A binder for this site on the SPOR domain-containing protein from Xanthomonas has to cover a chemically mixed surface. Helices, strands and loops all contribute to it, placing nonpolar side chains close to charged groups and exposed backbone. Burying the nonpolar parts is generally favorable, but any polar group covered along with them gives up its water and needs a new partner.

The target sequence is: MTDNTRYILQAGSFGASGDAESTKAKLAMMGLAARVESADISGKTVYRVRMGPYGSAGELAEAKQKLTGSGLPAIAIKAQ

The starting binder is a nanobody with the sequence: QVQLVESGGGLVQAGGSLRLSCGASGTSIIFLSMGWYRQASGKQRELVASIINAFIIKYADSVKGRFTISRDNAKNTVYLQMNSLKPEDTAVYYCKAELQTYDSLNDYWGQGTQVTVSS

Residues are numbered sequentially along each chain, not by an antibody convention. All structures are predicted, and every effect on binding is judged from how a model rates the interface, not from measurement. Each variant is made from and compared with the template, the best design up to that point, which is initially the starting nanobody.

With methionine in place of Ile30 in CDR1, predicted affinity falls. Ile30 rests against Gly71 in a loop of the target, where the lack of a side chain leaves the backbone open to close approach. Methionine is also nonpolar, but it is longer and more flexible, and may cover this spot less well than a compact, branched residue. The variant has no reliable modelled pose, so this explanation rests on the old contact alone.

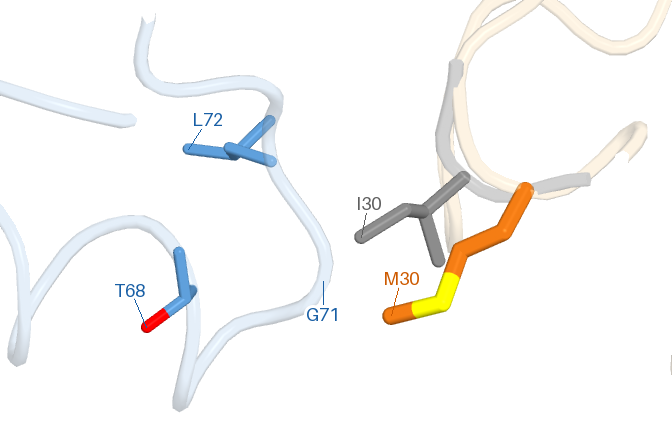
Methionine in place of binder Ile30 near target Thr68, Gly71 and Leu72, with the old side chain gray, the new one orange and the target's residues blue. Here and below, any dashes link polar atoms that lie close in one sampled model; some don't hold up in repeat predictions, and the text doesn't count them.

A variant carrying tryptophan in place of Ile30 and histidine in place of Tyr102 in CDR3 is predicted to bind much more weakly. In the template, Tyr102 lies across the target's strands, touching Gln10, Arg48, Ile75 and Ile77. Histidine would offer the isoleucines a smaller, more polar ring, while tryptophan would add considerable bulk beside target Gly71. The model cannot place this variant with confidence, and the loss cannot be divided between the mutations.

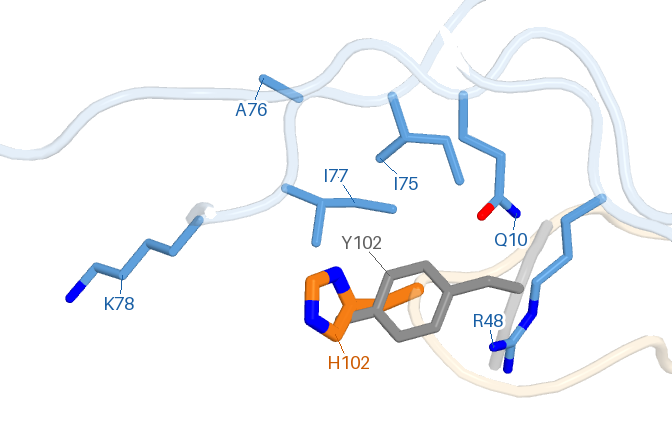
Histidine in place of binder Tyr102, with target Gln10, Arg48, Ile75, Ala76, Ile77 and Lys78.

Phenylalanine in place of Asn53 in CDR2 gives weaker predicted binding. Asn53 forms a hydrogen bond with Thr23 on a target helix and also lies against target Leu72. A phenyl ring could suit the leucine, but it has nothing to offer the threonine hydroxyl. Loss of that bond is a plausible cost, although the variant's position on the target is uncertain.

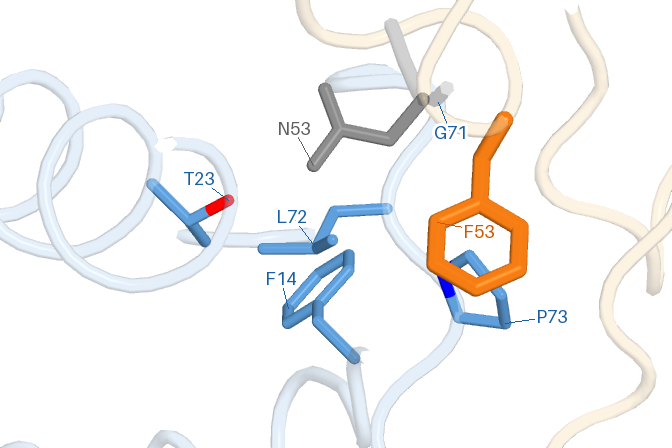
Phenylalanine in place of binder Asn53, with target Phe14, Thr23, Gly71, Leu72 and Pro73.

When histidine is put in place of Lys58 in CDR2, predicted affinity falls sharply. Lys58 makes a salt bridge with Asp19 on the target helix. Histidine is shorter and mostly uncharged at neutral pH, so it probably supplies neither the reach nor the charge that this pairing needs. No dependable pose emerges for the variant.

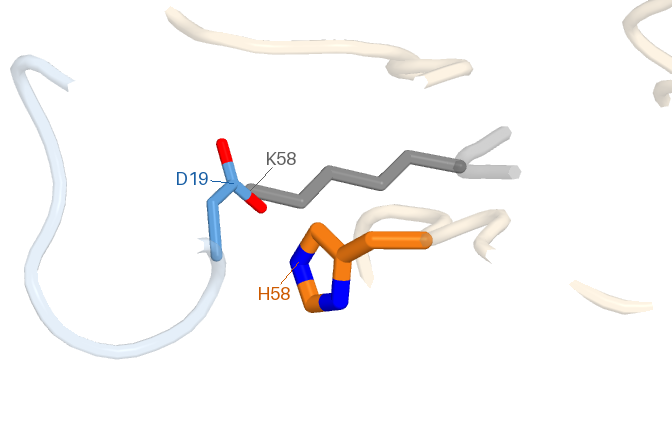
Histidine in place of binder Lys58, with target Asp19.

With leucine in place of Phe55 in CDR2, the nanobody is predicted to bind more weakly. The Phe55 ring sits among target Thr23, Lys26, Leu27, Met30, Ser70 and Leu72, a patch lined by hydrophobic side chains and the carbon portions of polar ones. Leucine keeps the nonpolar character but lacks the broad, flat face. It likely fills the patch less completely, though its own contacts cannot be established.

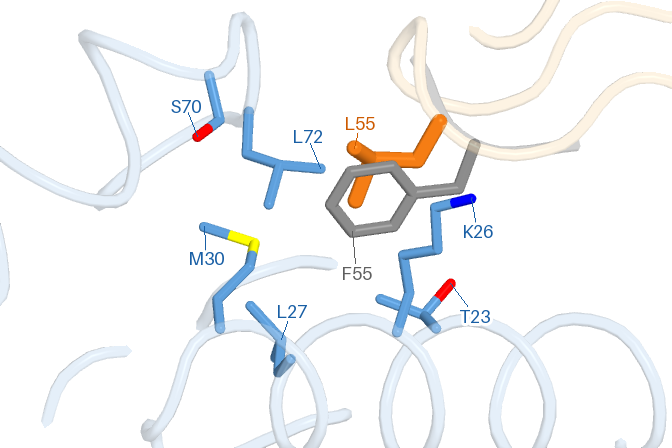
Leucine in place of binder Phe55, with target Thr23, Lys26, Leu27, Met30, Ser70 and Leu72.

Histidine in place of Asn53 lowers predicted affinity. Unlike phenylalanine, histidine can donate and accept hydrogen bonds, but its ring presents those groups at different distances and angles from an amide. The model gives no trustworthy arrangement for the complex. The result suggests that polarity alone does not reproduce the fit of asparagine between target Thr23 and Leu72.

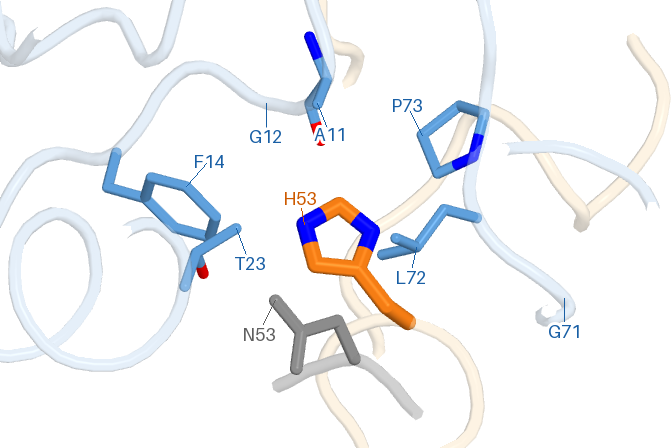
Histidine in place of binder Asn53, with target Ala11, Gly12, Phe14, Thr23, Gly71, Leu72 and Pro73.

Predicted binding with valine in place of Phe55 is much weaker. Valine is shorter than leucine and would reach even less of the patch around target Leu27, Met30 and Leu72. Its pose is also unresolved, but the order of phenylalanine, then leucine, then valine is consistent with a need for nonpolar bulk at this position.

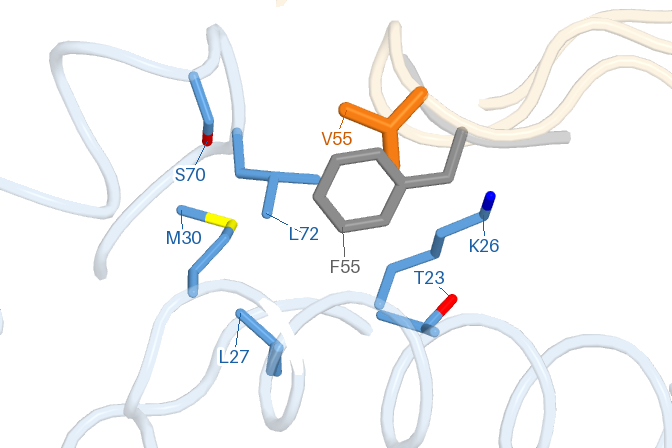
Valine in place of binder Phe55, with target Thr23, Lys26, Leu27, Met30, Ser70 and Leu72.

Threonine in place of Ile56 in CDR2 brings a large fall in predicted affinity. Ile56 leans on Asp19 and Ser22 of the target helix. These polar neighbors might seem to invite a hydroxyl, but the existing contact is one of packing, and threonine has less hydrocarbon surface to provide it. Isoleucine may also shelter the salt bridge between binder Lys58 and target Asp19. Without a credible pose for the variant, both ideas remain inferences.

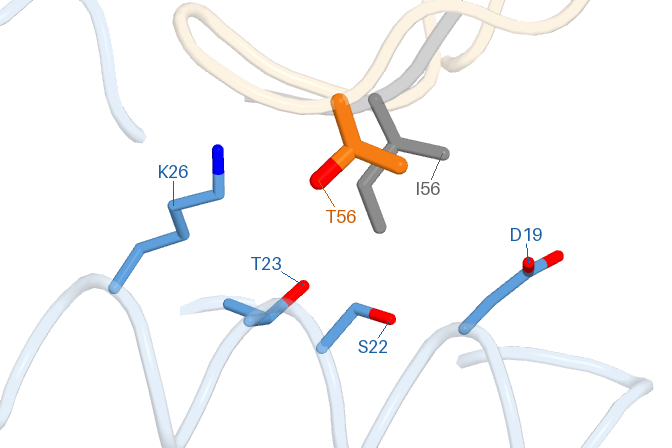
Threonine in place of binder Ile56, with target Asp19, Ser22, Thr23 and Lys26.

Combining arginine in place of Ile52 with tryptophan in place of Asn53, both in CDR2, yields far weaker predicted binding. Ile52 contacts target Phe14 and Asp19. Arginine could in principle pair with the aspartate, but binder Lys58 already does so, and the mutation sets a long, charged side chain where a compact one meets the aromatic ring. Tryptophan meanwhile removes the amide that bonds to target Thr23. The complex is not modelled convincingly, and either mutation or both could be responsible.

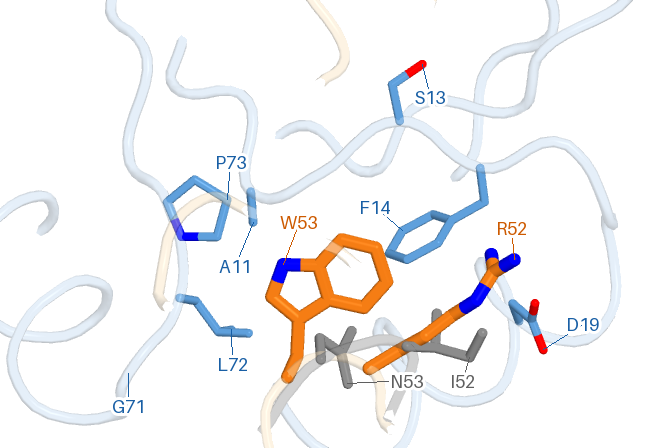
Arginine and tryptophan in place of binder Ile52 and Asn53, laid onto the template's pose, with target Ala11, Ser13, Phe14, Asp19, Gly71, Leu72 and Pro73.

With leucine in place of Asn53, predicted affinity drops steeply. Leucine resembles asparagine in size and branching but cannot form the hydrogen bond to target Thr23, so the result points to a role for the amide itself. The variant has no settled pose, and the contacts do not explain why it fares worse than the larger phenylalanine.

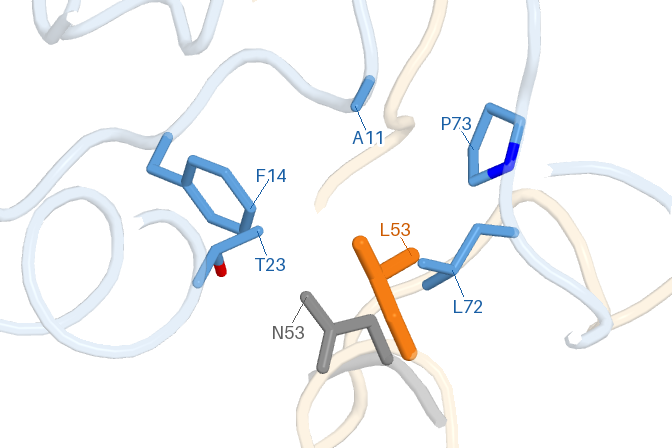
Leucine in place of binder Asn53, with target Ala11, Phe14, Thr23, Leu72 and Pro73.

A variant with glycine in place of Thr101 and tyrosine in place of Asp103, both in CDR3, is predicted to bind more tightly. Thr101 only grazes target Gln10, Ser13 and Ile75, whereas Gly101 forms a backbone hydrogen bond with Gln10. Asp103 has no persistent contact, and Tyr103 lightly brushes target Ile41 and Arg48. Elsewhere, binder Leu105 loses its contact with target Val46. Glycine may let the loop settle closer to the strand, but the mutations are not tested separately, so neither can be given the credit. Both are carried into the new template.

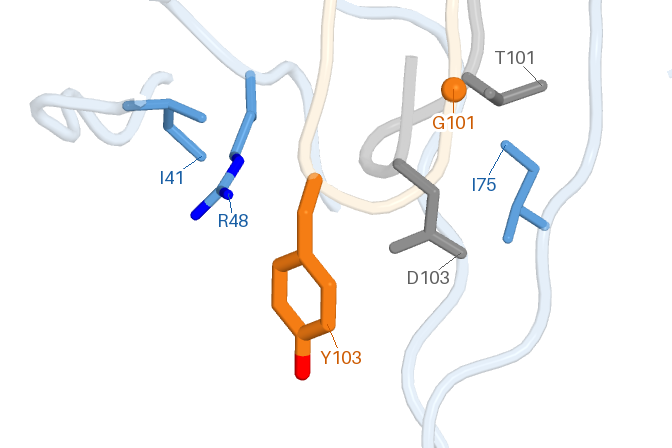
Glycine and tyrosine in place of binder Thr101 and Asp103, with target Ile41, Arg48 and Ile75.

With valine in place of Tyr102, predicted affinity rises. In the template containing Gly101 and Tyr103, the packing of Tyr102 is confined to target Ile77. Val102 lies against both Ile75 and Ile77, and binder Leu105 regains target Val46. A small, branched hydrophobe appears to fit these strand isoleucines better than the long phenolic side chain, at least in the altered loop. This variant becomes the template.

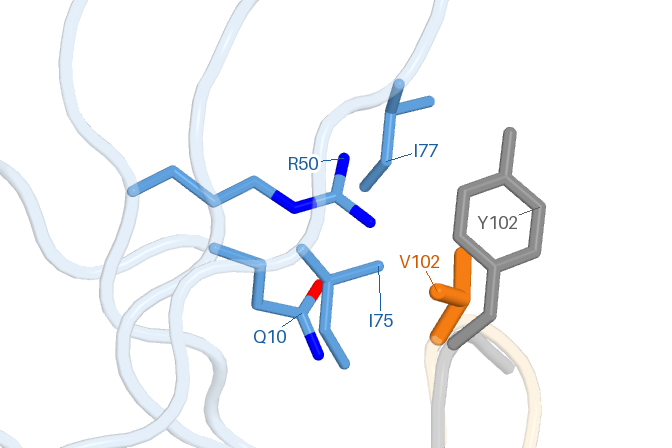
Valine in place of binder Tyr102, with target Gln10, Arg50, Ile75 and Ile77.

Serine in place of Val102 makes predicted binding much weaker. Ser102 no longer covers target Ile75 and Ile77 and makes only glancing contact with Gln10. The neighboring hydrogen bonds also disappear, both from binder Gln100 to the target Ser13 backbone and from the binder Gly101 backbone to target Gln10 and Ser13. Small size is evidently not sufficient, and the nonpolar contact of valine may hold the loop where these bonds can form. The template keeps Val102.

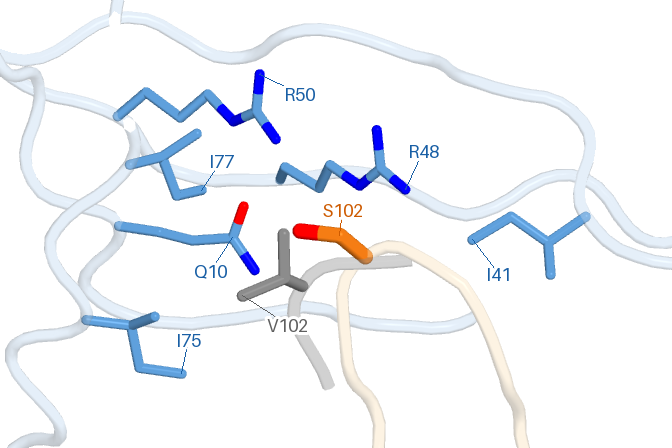
Serine in place of binder Val102, with target Gln10, Ile41, Arg48, Arg50, Ile75 and Ile77.

Histidine in place of Asn53, now on the template with the altered CDR3, lowers predicted affinity by a large margin. Asn53 still bonds to target Thr23 and contacts Leu72 in this template, and the histidine variant again cannot be positioned reliably. The changes in CDR3 do not appear to relax the preference for asparagine.

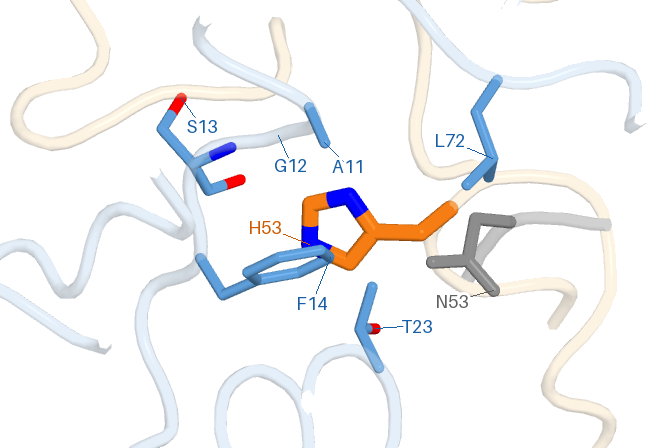
Histidine in place of binder Asn53, laid onto the template's pose, with target Ala11, Gly12, Ser13, Phe14, Thr23 and Leu72.

With valine in place of Phe31 in CDR1 and isoleucine in place of Gln100 in CDR3, the nanobody is predicted to bind far more weakly. Phe31 covers target Pro73 and Ile75, which valine may be too short to span. Gln100 forms a hydrogen bond with the backbone of target Ser13 that an isoleucine side chain cannot make. The resulting pose is uncertain, and the separate cost of each mutation is unknown.

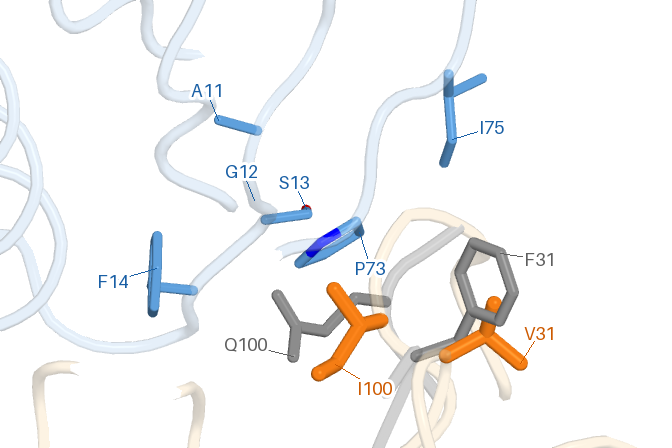
Valine and isoleucine in place of binder Phe31 and Gln100, with target Ala11, Gly12, Ser13, Phe14, Pro73 and Ile75.

Valine in place of Ala54 in CDR2 leaves predicted affinity essentially unchanged. Ala54 touches target Gly71, whereas Val54 meets Leu72, and the adjacent binder Phe55 loses contact with target Leu27 and Ser70. The added bulk seems to trade one set of contacts for another. The template retains alanine.

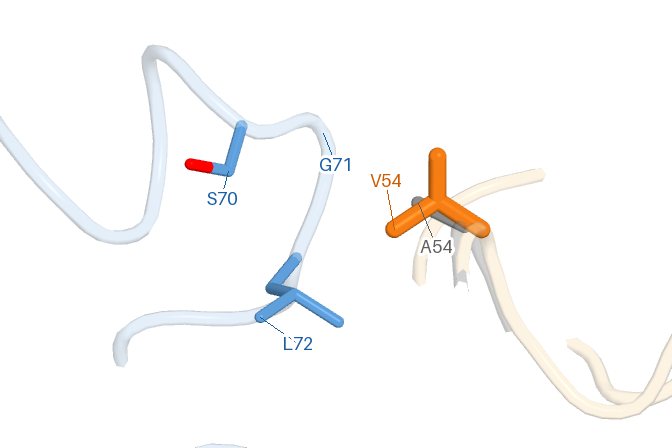
Valine in place of binder Ala54, with target Ser70, Gly71 and Leu72.

The best design overall carries Gly101, Val102 and Tyr103. Its predicted binding is much stronger than that of the starting nanobody, although confidence in the modelled interface is only moderate.

Its sequence is: QVQLVESGGGLVQAGGSLRLSCGASGTSIIFLSMGWYRQASGKQRELVASIINAFIIKYADSVKGRFTISRDNAKNTVYLQMNSLKPEDTAVYYCKAELQGVYSLNDYWGQGTQVTVSS

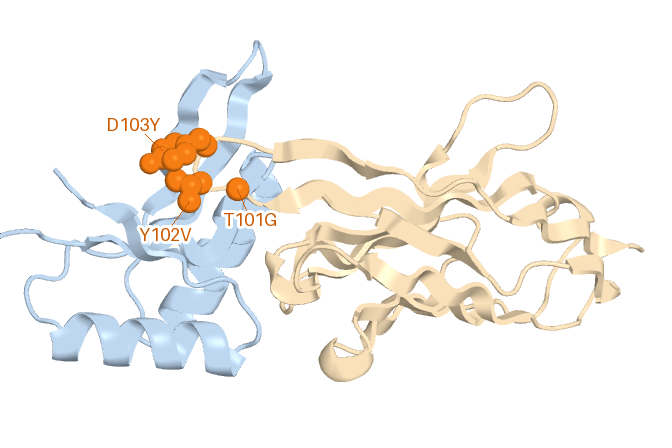
The whole final complex, with the target pale blue, the binder pale orange and the side chains that differ from the start as orange spheres.

Against the target's helical face, the predictions favor keeping the binder's CDR2 chemistry. This means a large aromatic residue at position 55 for the patch around target Leu27 and Leu72, asparagine at 53 for Thr23, isoleucine at 56 for Asp19 and Ser22, and the long, positive lysine at 58 for Asp19. Position 54 accepts alanine or valine. At the target's Gly71, isoleucine is preferred to methionine at binder position 30, and framework Arg71 of the binder supplies a backbone-directed hydrogen bond that is not tested. Binder Phe31, Ile52 and Gln100 also contribute contacts, but the case for keeping them comes only from paired mutations.

Against the strands, the predictions favor a compact hydrophobe at binder position 102 for target Ile75 and Ile77. They also favor Gly101 and Tyr103 as a pair, with the glycine backbone bonding to target Gln10 and Ser13 while binder Leu105 covers Phe14 and Val46. They weigh against shrinking the side chain at 55, placing a ring or a hydrophobe at 53, giving up the lysine at 58, and substituting a small hydroxyl-bearing residue at 56 or 102.